User: My target is the pentacotripeptide-repeat region of a PRORP domain-containing protein from Papaver somniferum.

Target sequence: MEGRGISANIGMYSILICGYCKAGKLEDARKLFNEISSKGLAPDVVTYTTMIDGFLRRKMLSAANKLIIEMEEKGCLPDARTYDTIIKGFFIAKETDKALHYLVKMREKEFVPCDSVVSLLTNELKNL

Starting 64-residue minibinder: SEEEEEEERRRRSRLLRKGYEIAKILRELLELGGGDEAFREERREELEELAERLREELEEAEEQ

Modelled complex:
Amino acid sequence: MEGRGISANIGMYSILICGYCKAGKLEDARKLFNEISSKGLAPDVVTYTTMIDGFLRRKMLSAANKLIIEMEEKGCLPDARTYDTIIKGFFIAKETDKALHYLVKMREKEFVPCDSVVSLLTNELKNL
Amino acid sequence: SEEEEEEERRRRSRLLRKGYEIAKILRELLELGGGDEAFREERREELEELAERLREELEEAEEQ
């Protein structure tokens, strides 16, 4: 990357982070995420959401929660996709209290869950 | 033991209550529209039936 005179941009980081998360290489994704600020960049909504999803899929709930808080503190406002990710992840992890908390927040913002999340949650509720 | 059974019943009751609330909020959010109307209408009906089932199970769990 360096030798070509092309600076990494946030889109490139997001793609690489997503790829590492899907490959199950969460620590590599985490390193790239932490590198973003050292390059004079800031994570965007997509990048935060991707990392949060990666943590939740691995049941790293404390790390996910800290990142959600950081996202809001940095003025990077969660969108509907972010809420979909958070609610789905906490519910699957049996953190029903946290899932409910974010669903209430989603209602306050009048965001509507996407169809696949609605289907997943409905199916999980049937198994109670 | 009797204490373990009581604690399990209370834990299940709390889970059922939270599940009931989630079903209700999901149904409310689907009232806002967007997306495939036929899918959303079907899901609203399904969530209404599910909320009723969870409410009945909650009442049974709390009755014990």

What is the site like?

Advisor: The structures and binding outcomes here all come from computational prediction, not measurement. The site is mostly helical, with hydrophobic target residues such as F91, L100, L103, V118, L125 and L128 alongside charged D97, R107, D115 and K126. Two binder helices lie against it. Every target residue discussed is numbered above 90, and lower numbers belong to the binder. Each mutant is compared with the parent sequence, meaning the best design up to that point.

User: What does E46K do in helix 2?

Advisor: It is predicted to be harmful. E46 rests against target T122 and forms a salt bridge with K126, whereas lysine finds no lasting contact. Nearby contacts from binder L32, R40 and R43 also disappear. Placing a positive charge beside K126 probably causes repulsion.

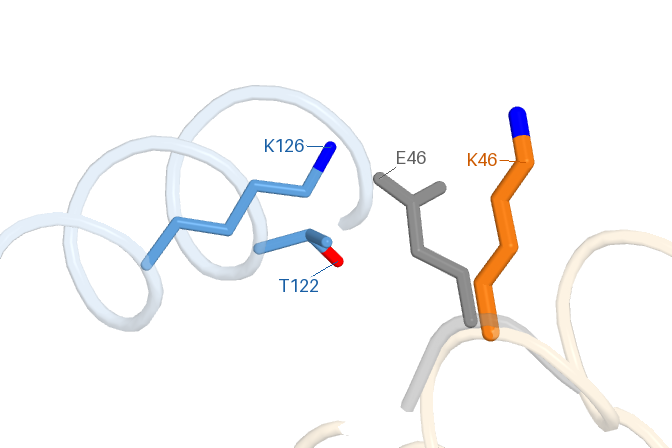
E46K is shown with the old side chain in gray, the new one in orange, and target T122 and K126 in blue. Dashes in these pictures mark polar contacts in a single prediction; only those that persist from model to model count as bonds in the text.

User: And I22V in helix 1?

Advisor: Predicted affinity is about the same. Valine keeps isoleucine's contacts with target F91, L100, L103 and L125, so this hydrophobic patch seems to tolerate one less carbon. The parent sequence stays, as it does after any tie.

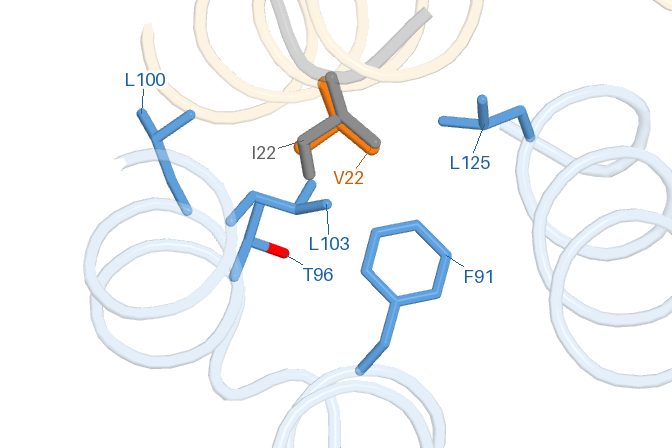
I22V is shown with target F91, T96, L100, L103 and L125.

User: What about I25V, a turn further along?

Advisor: This substitution is predicted to be harmless. Valine still meets target L103 and R107, which may be why the shorter side chain suffices.

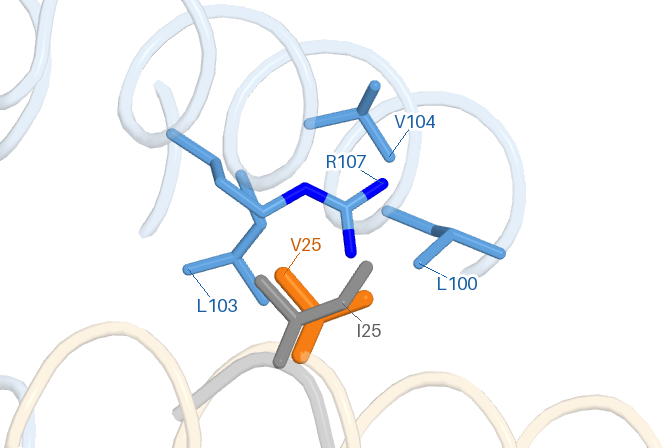
I25V is shown with target L100, L103, V104 and R107.

User: How does L54F in helix 2 fare?

Advisor: It is a predicted gain, and this mutant becomes the parent sequence. Leucine contacts only target L128, while phenylalanine reaches both L125 and L128. The larger ring plausibly covers more of this hydrophobic surface.

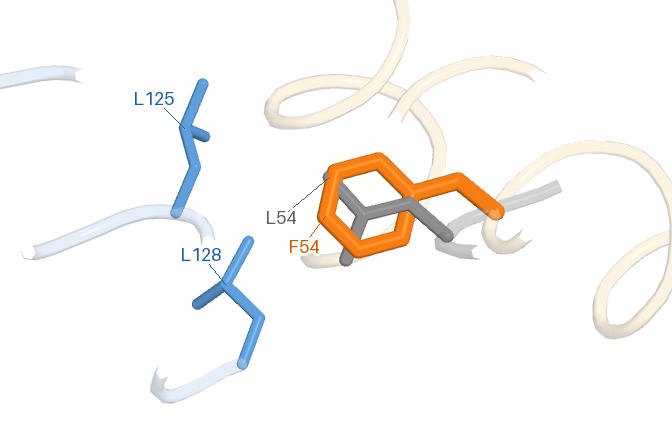
L54F is shown with target L125 and L128.

User: What does I25V do with F54 in place?

Advisor: Predicted affinity again holds steady, so I25 stays. Valine retains target L103 and R107 and adds V104, but the extra contact brings no evident benefit.

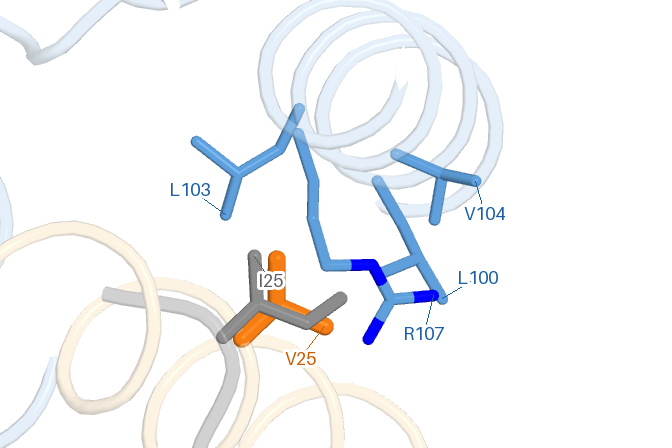
I25V is shown beside target L100, L103, V104 and R107.

User: What happens with E46I?

Advisor: The mutant is expected to bind about as well as the parent sequence. Isoleucine keeps the contact with target T122 but gives up the salt bridge to K126. That suggests the bridge is dispensable, and that lysine's trouble here comes from its positive charge.

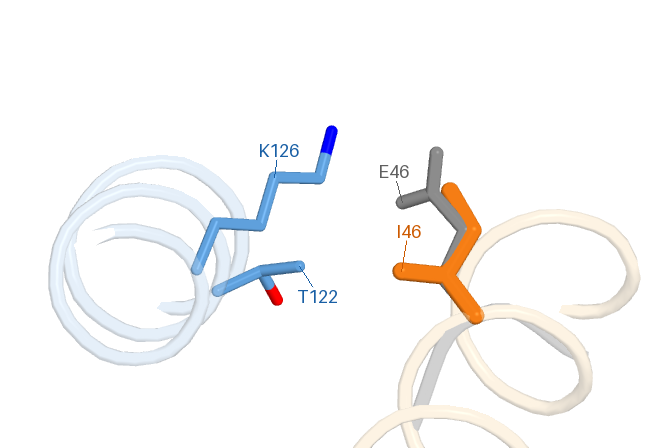
E46I is shown with target T122 and K126.

User: And L47F next door?

Advisor: Predicted affinity decreases. Leucine touches target T122, and phenylalanine extends to V118 and L125 as well. However, binder E46 loses T122, and R40 loses its hydrogen bond to the target P113 backbone. The ring may be too bulky to fit without shifting its neighbors.

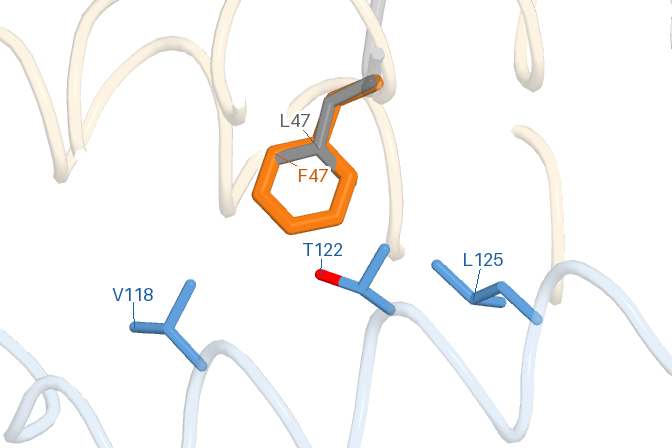
L47F is shown with target V118, T122 and L125.

User: What about R40T, earlier in helix 2?

Advisor: This mutant is a poorer predicted binder. Arginine forms a salt bridge with target D115 and a hydrogen bond to the P113 backbone, while threonine makes no stable contact, probably because it is too short. Binder L32 also loses target V112, and a new hydrogen bond from binder R43 to S119 apparently does not compensate.

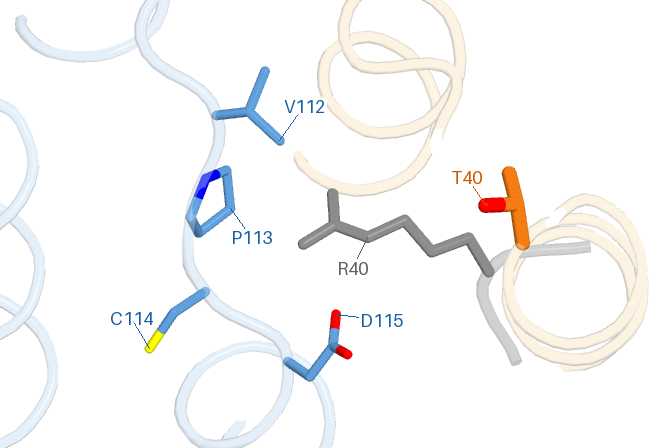
R40T is shown with target V112, P113, C114 and D115.

User: How does K18R in helix 1 compare?

Advisor: It is predicted to be neutral. Arginine preserves lysine's packing against target T96 and D97 and its salt bridge to D97, adding a hydrogen bond to T96. Either long, positive side chain seems to suit this acidic spot.

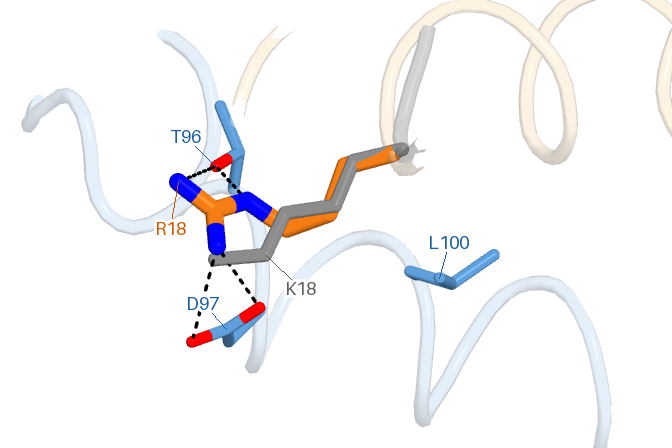
K18R is shown with target T96, D97 and L100.

User: What does I25S do?

Advisor: It is a predicted loss. Serine still touches target L103, but replaces isoleucine's packing against R107 with a hydrogen bond. Since valine is tolerated, the likely cost is the loss of nonpolar bulk against the leucine and the arginine's hydrocarbon stem.

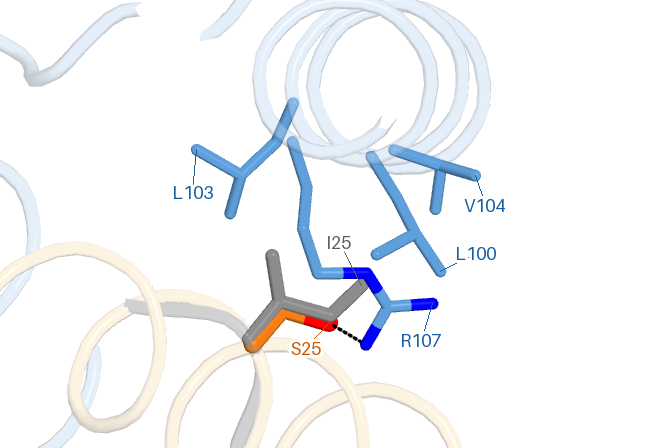
I25S is shown with target L100, L103, V104 and R107.

User: And L15Q in helix 1?

Advisor: Predicted binding is essentially unchanged. Glutamine lies against target L128 just as leucine does, suggesting that this position need not be strictly hydrophobic.

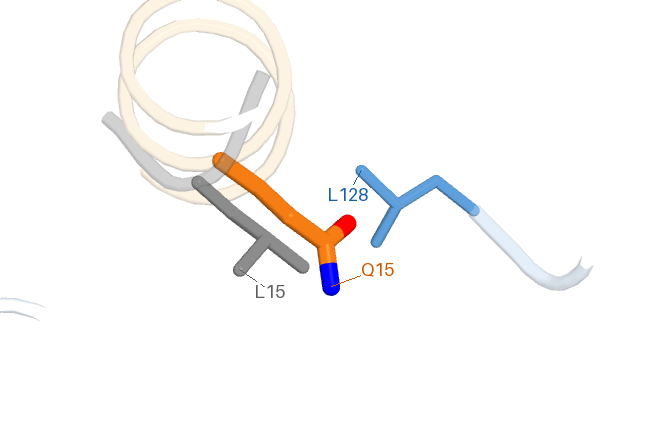
L15Q is shown with target L128.

User: What happens with I25Y?

Advisor: The mutant is expected to be a weaker binder. Tyrosine keeps target R107 but trades L103 for V104, and binder F39 loses its contact with V118. Together with valine and serine, this points to a preference for a compact hydrophobic residue at position 25.

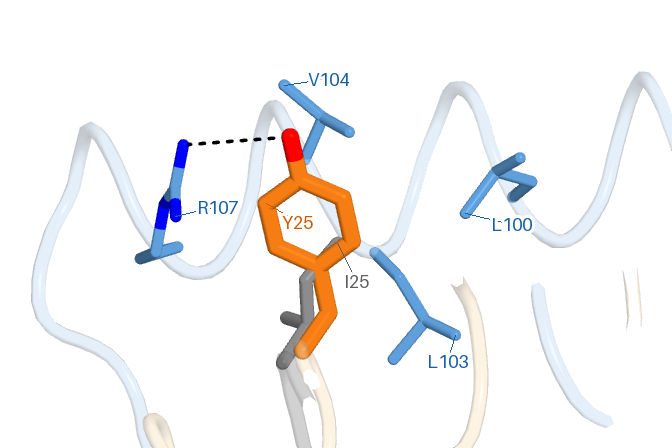
I25Y is shown with target L100, L103, V104 and R107.

User: How about L30I, late in helix 1?

Advisor: It is predicted to be harmless. Isoleucine takes over leucine's contact with target V118. Binder L32 loses V112, and R40 loses its bonds to both P113 and D115, without apparent cost. Those losses alone therefore cannot fully explain the R40T result.

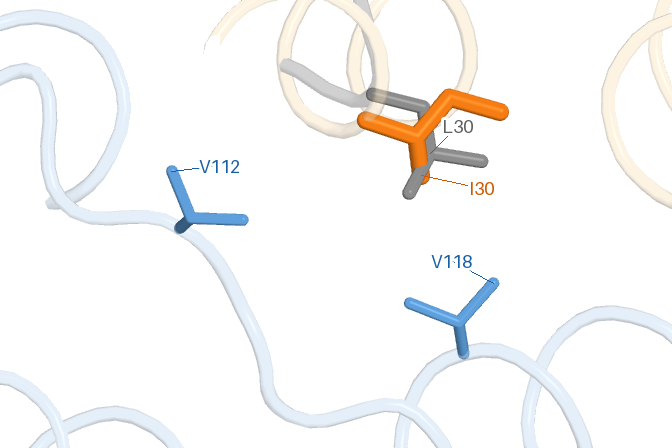
L30I is shown with target V112 and V118.

User: What does E46Q do?

Advisor: There is no real change in predicted affinity. Glutamine only grazes target T122 and K126, giving up glutamate's packing and salt bridge. As with isoleucine, an uncharged residue seems acceptable here.

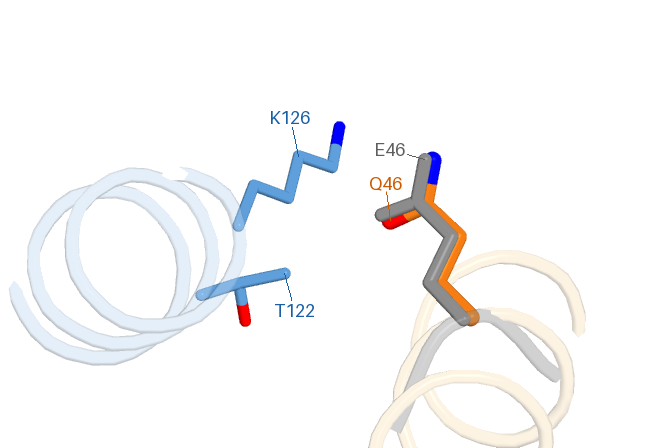
E46Q is shown with target T122 and K126.

User: And L30Y?

Advisor: Predicted affinity decreases sharply. Tyrosine keeps target V118 and adds packing and a hydrogen bond with D115. Meanwhile, binder F39 loses V118, L32 loses V112, and R40 loses its bond to P113. Because isoleucine is tolerated, the large ring probably crowds the area where both binder helices meet V118.

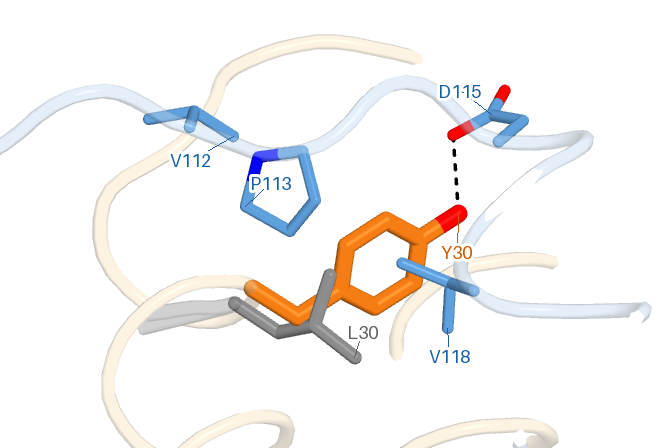
L30Y is shown with target V112, P113, D115 and V118.

User: How does L47A fare?

Advisor: It is predicted to be harmful. Alanine cannot maintain leucine's contact with target T122, and binder E46 slips off that residue too. With phenylalanine also unfavorable, position 47 appears to need an intermediate size.

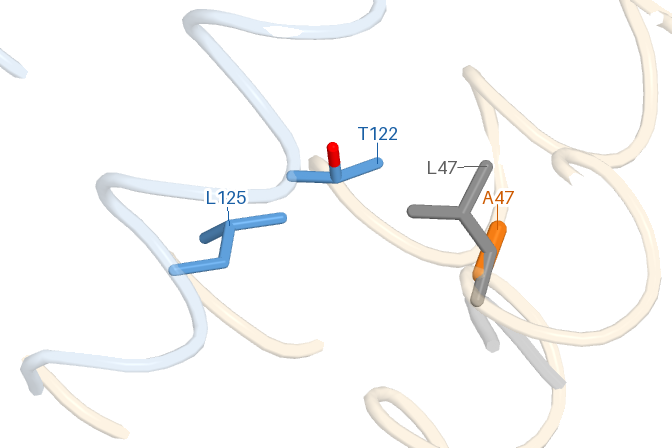
L47A is shown with target T122 and L125.

User: What about R12E in helix 1?

Advisor: The result is a poorer predicted binder. Arginine only brushes target L128, and glutamate has no persistent contact. The distant binder residue R40 loses its bonds to P113 and D115, but that also happens with L30I, so the contacts do not explain this outcome.

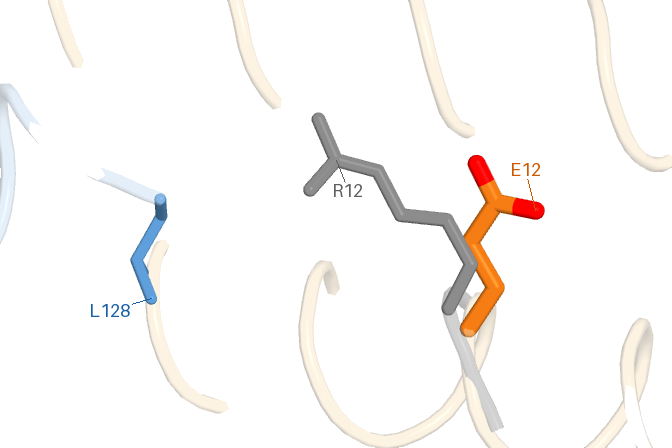
R12E is shown with target L128.

User: And G19A in the same helix?

Advisor: It is predicted to be helpful and joins F54 in the parent sequence. Alanine, like glycine, only skims target L125 and L128. Binder L15 moves from L128 to T96, and I22 loses L125, so the contacts offer no clear explanation. Alanine favors helices more than glycine does and may steady helix 1.

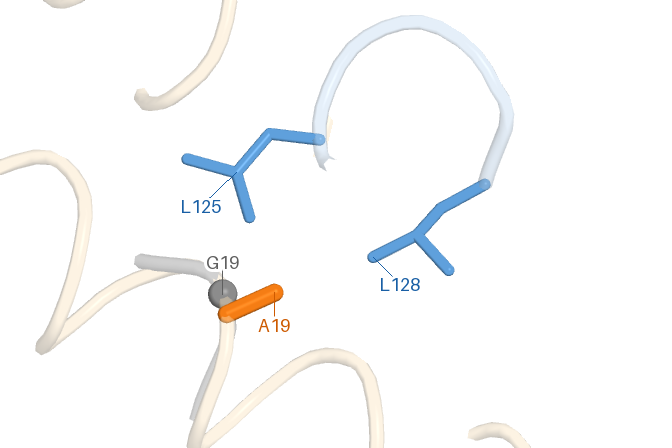
G19A is shown with target L125 and L128.

User: Which design is best overall?

Advisor: G19A/L54F is a better predicted binder than the starting design, and its interface is modelled with confidence.

Its sequence is: SEEEEEEERRRRSRLLRKAYEIAKILRELLELGGGDEAFREERREELEELAERFREELEEAEEQ

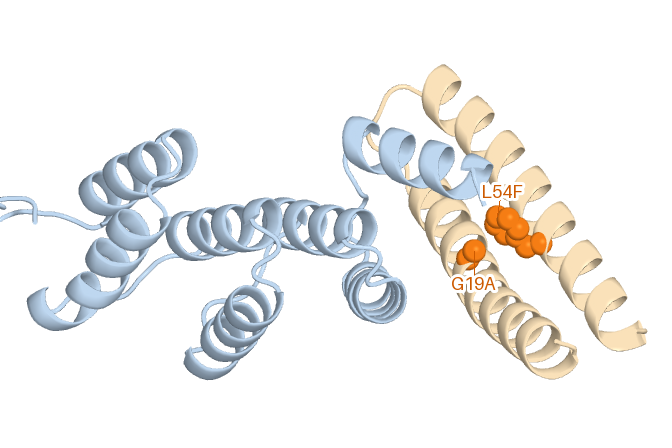
The whole final complex shows the target in pale blue and the binder in pale orange, with the G19A/L54F side chains as orange spheres.

User: What does this target want from a binder?

Advisor: The predictions favor a hydrophobic face on helix 1, with binder I22, I25, L26, L29 and L30 covering target F91, L100, L103, P113, V118 and L121. Isoleucine or valine suits positions 22 and 25, and leucine or isoleucine suits 30. Charged residues flank this face, with lysine or arginine at 18 pairing with target D97, and E28 with R107. Alanine is preferred to glycine at 19.

On helix 2, they favor arginine at 40 near target D115, leucine at 47 against T122, and phenylalanine at 54 across L125 and L128. Position 46 accepts glutamate, glutamine or isoleucine.

They disfavor tyrosine at 30 most strongly, along with serine or tyrosine at 25, alanine or phenylalanine at 47, threonine at 40, and charge reversals at 12 and 46. Matching side-chain size to each spot appears to matter more than simply adding contacts.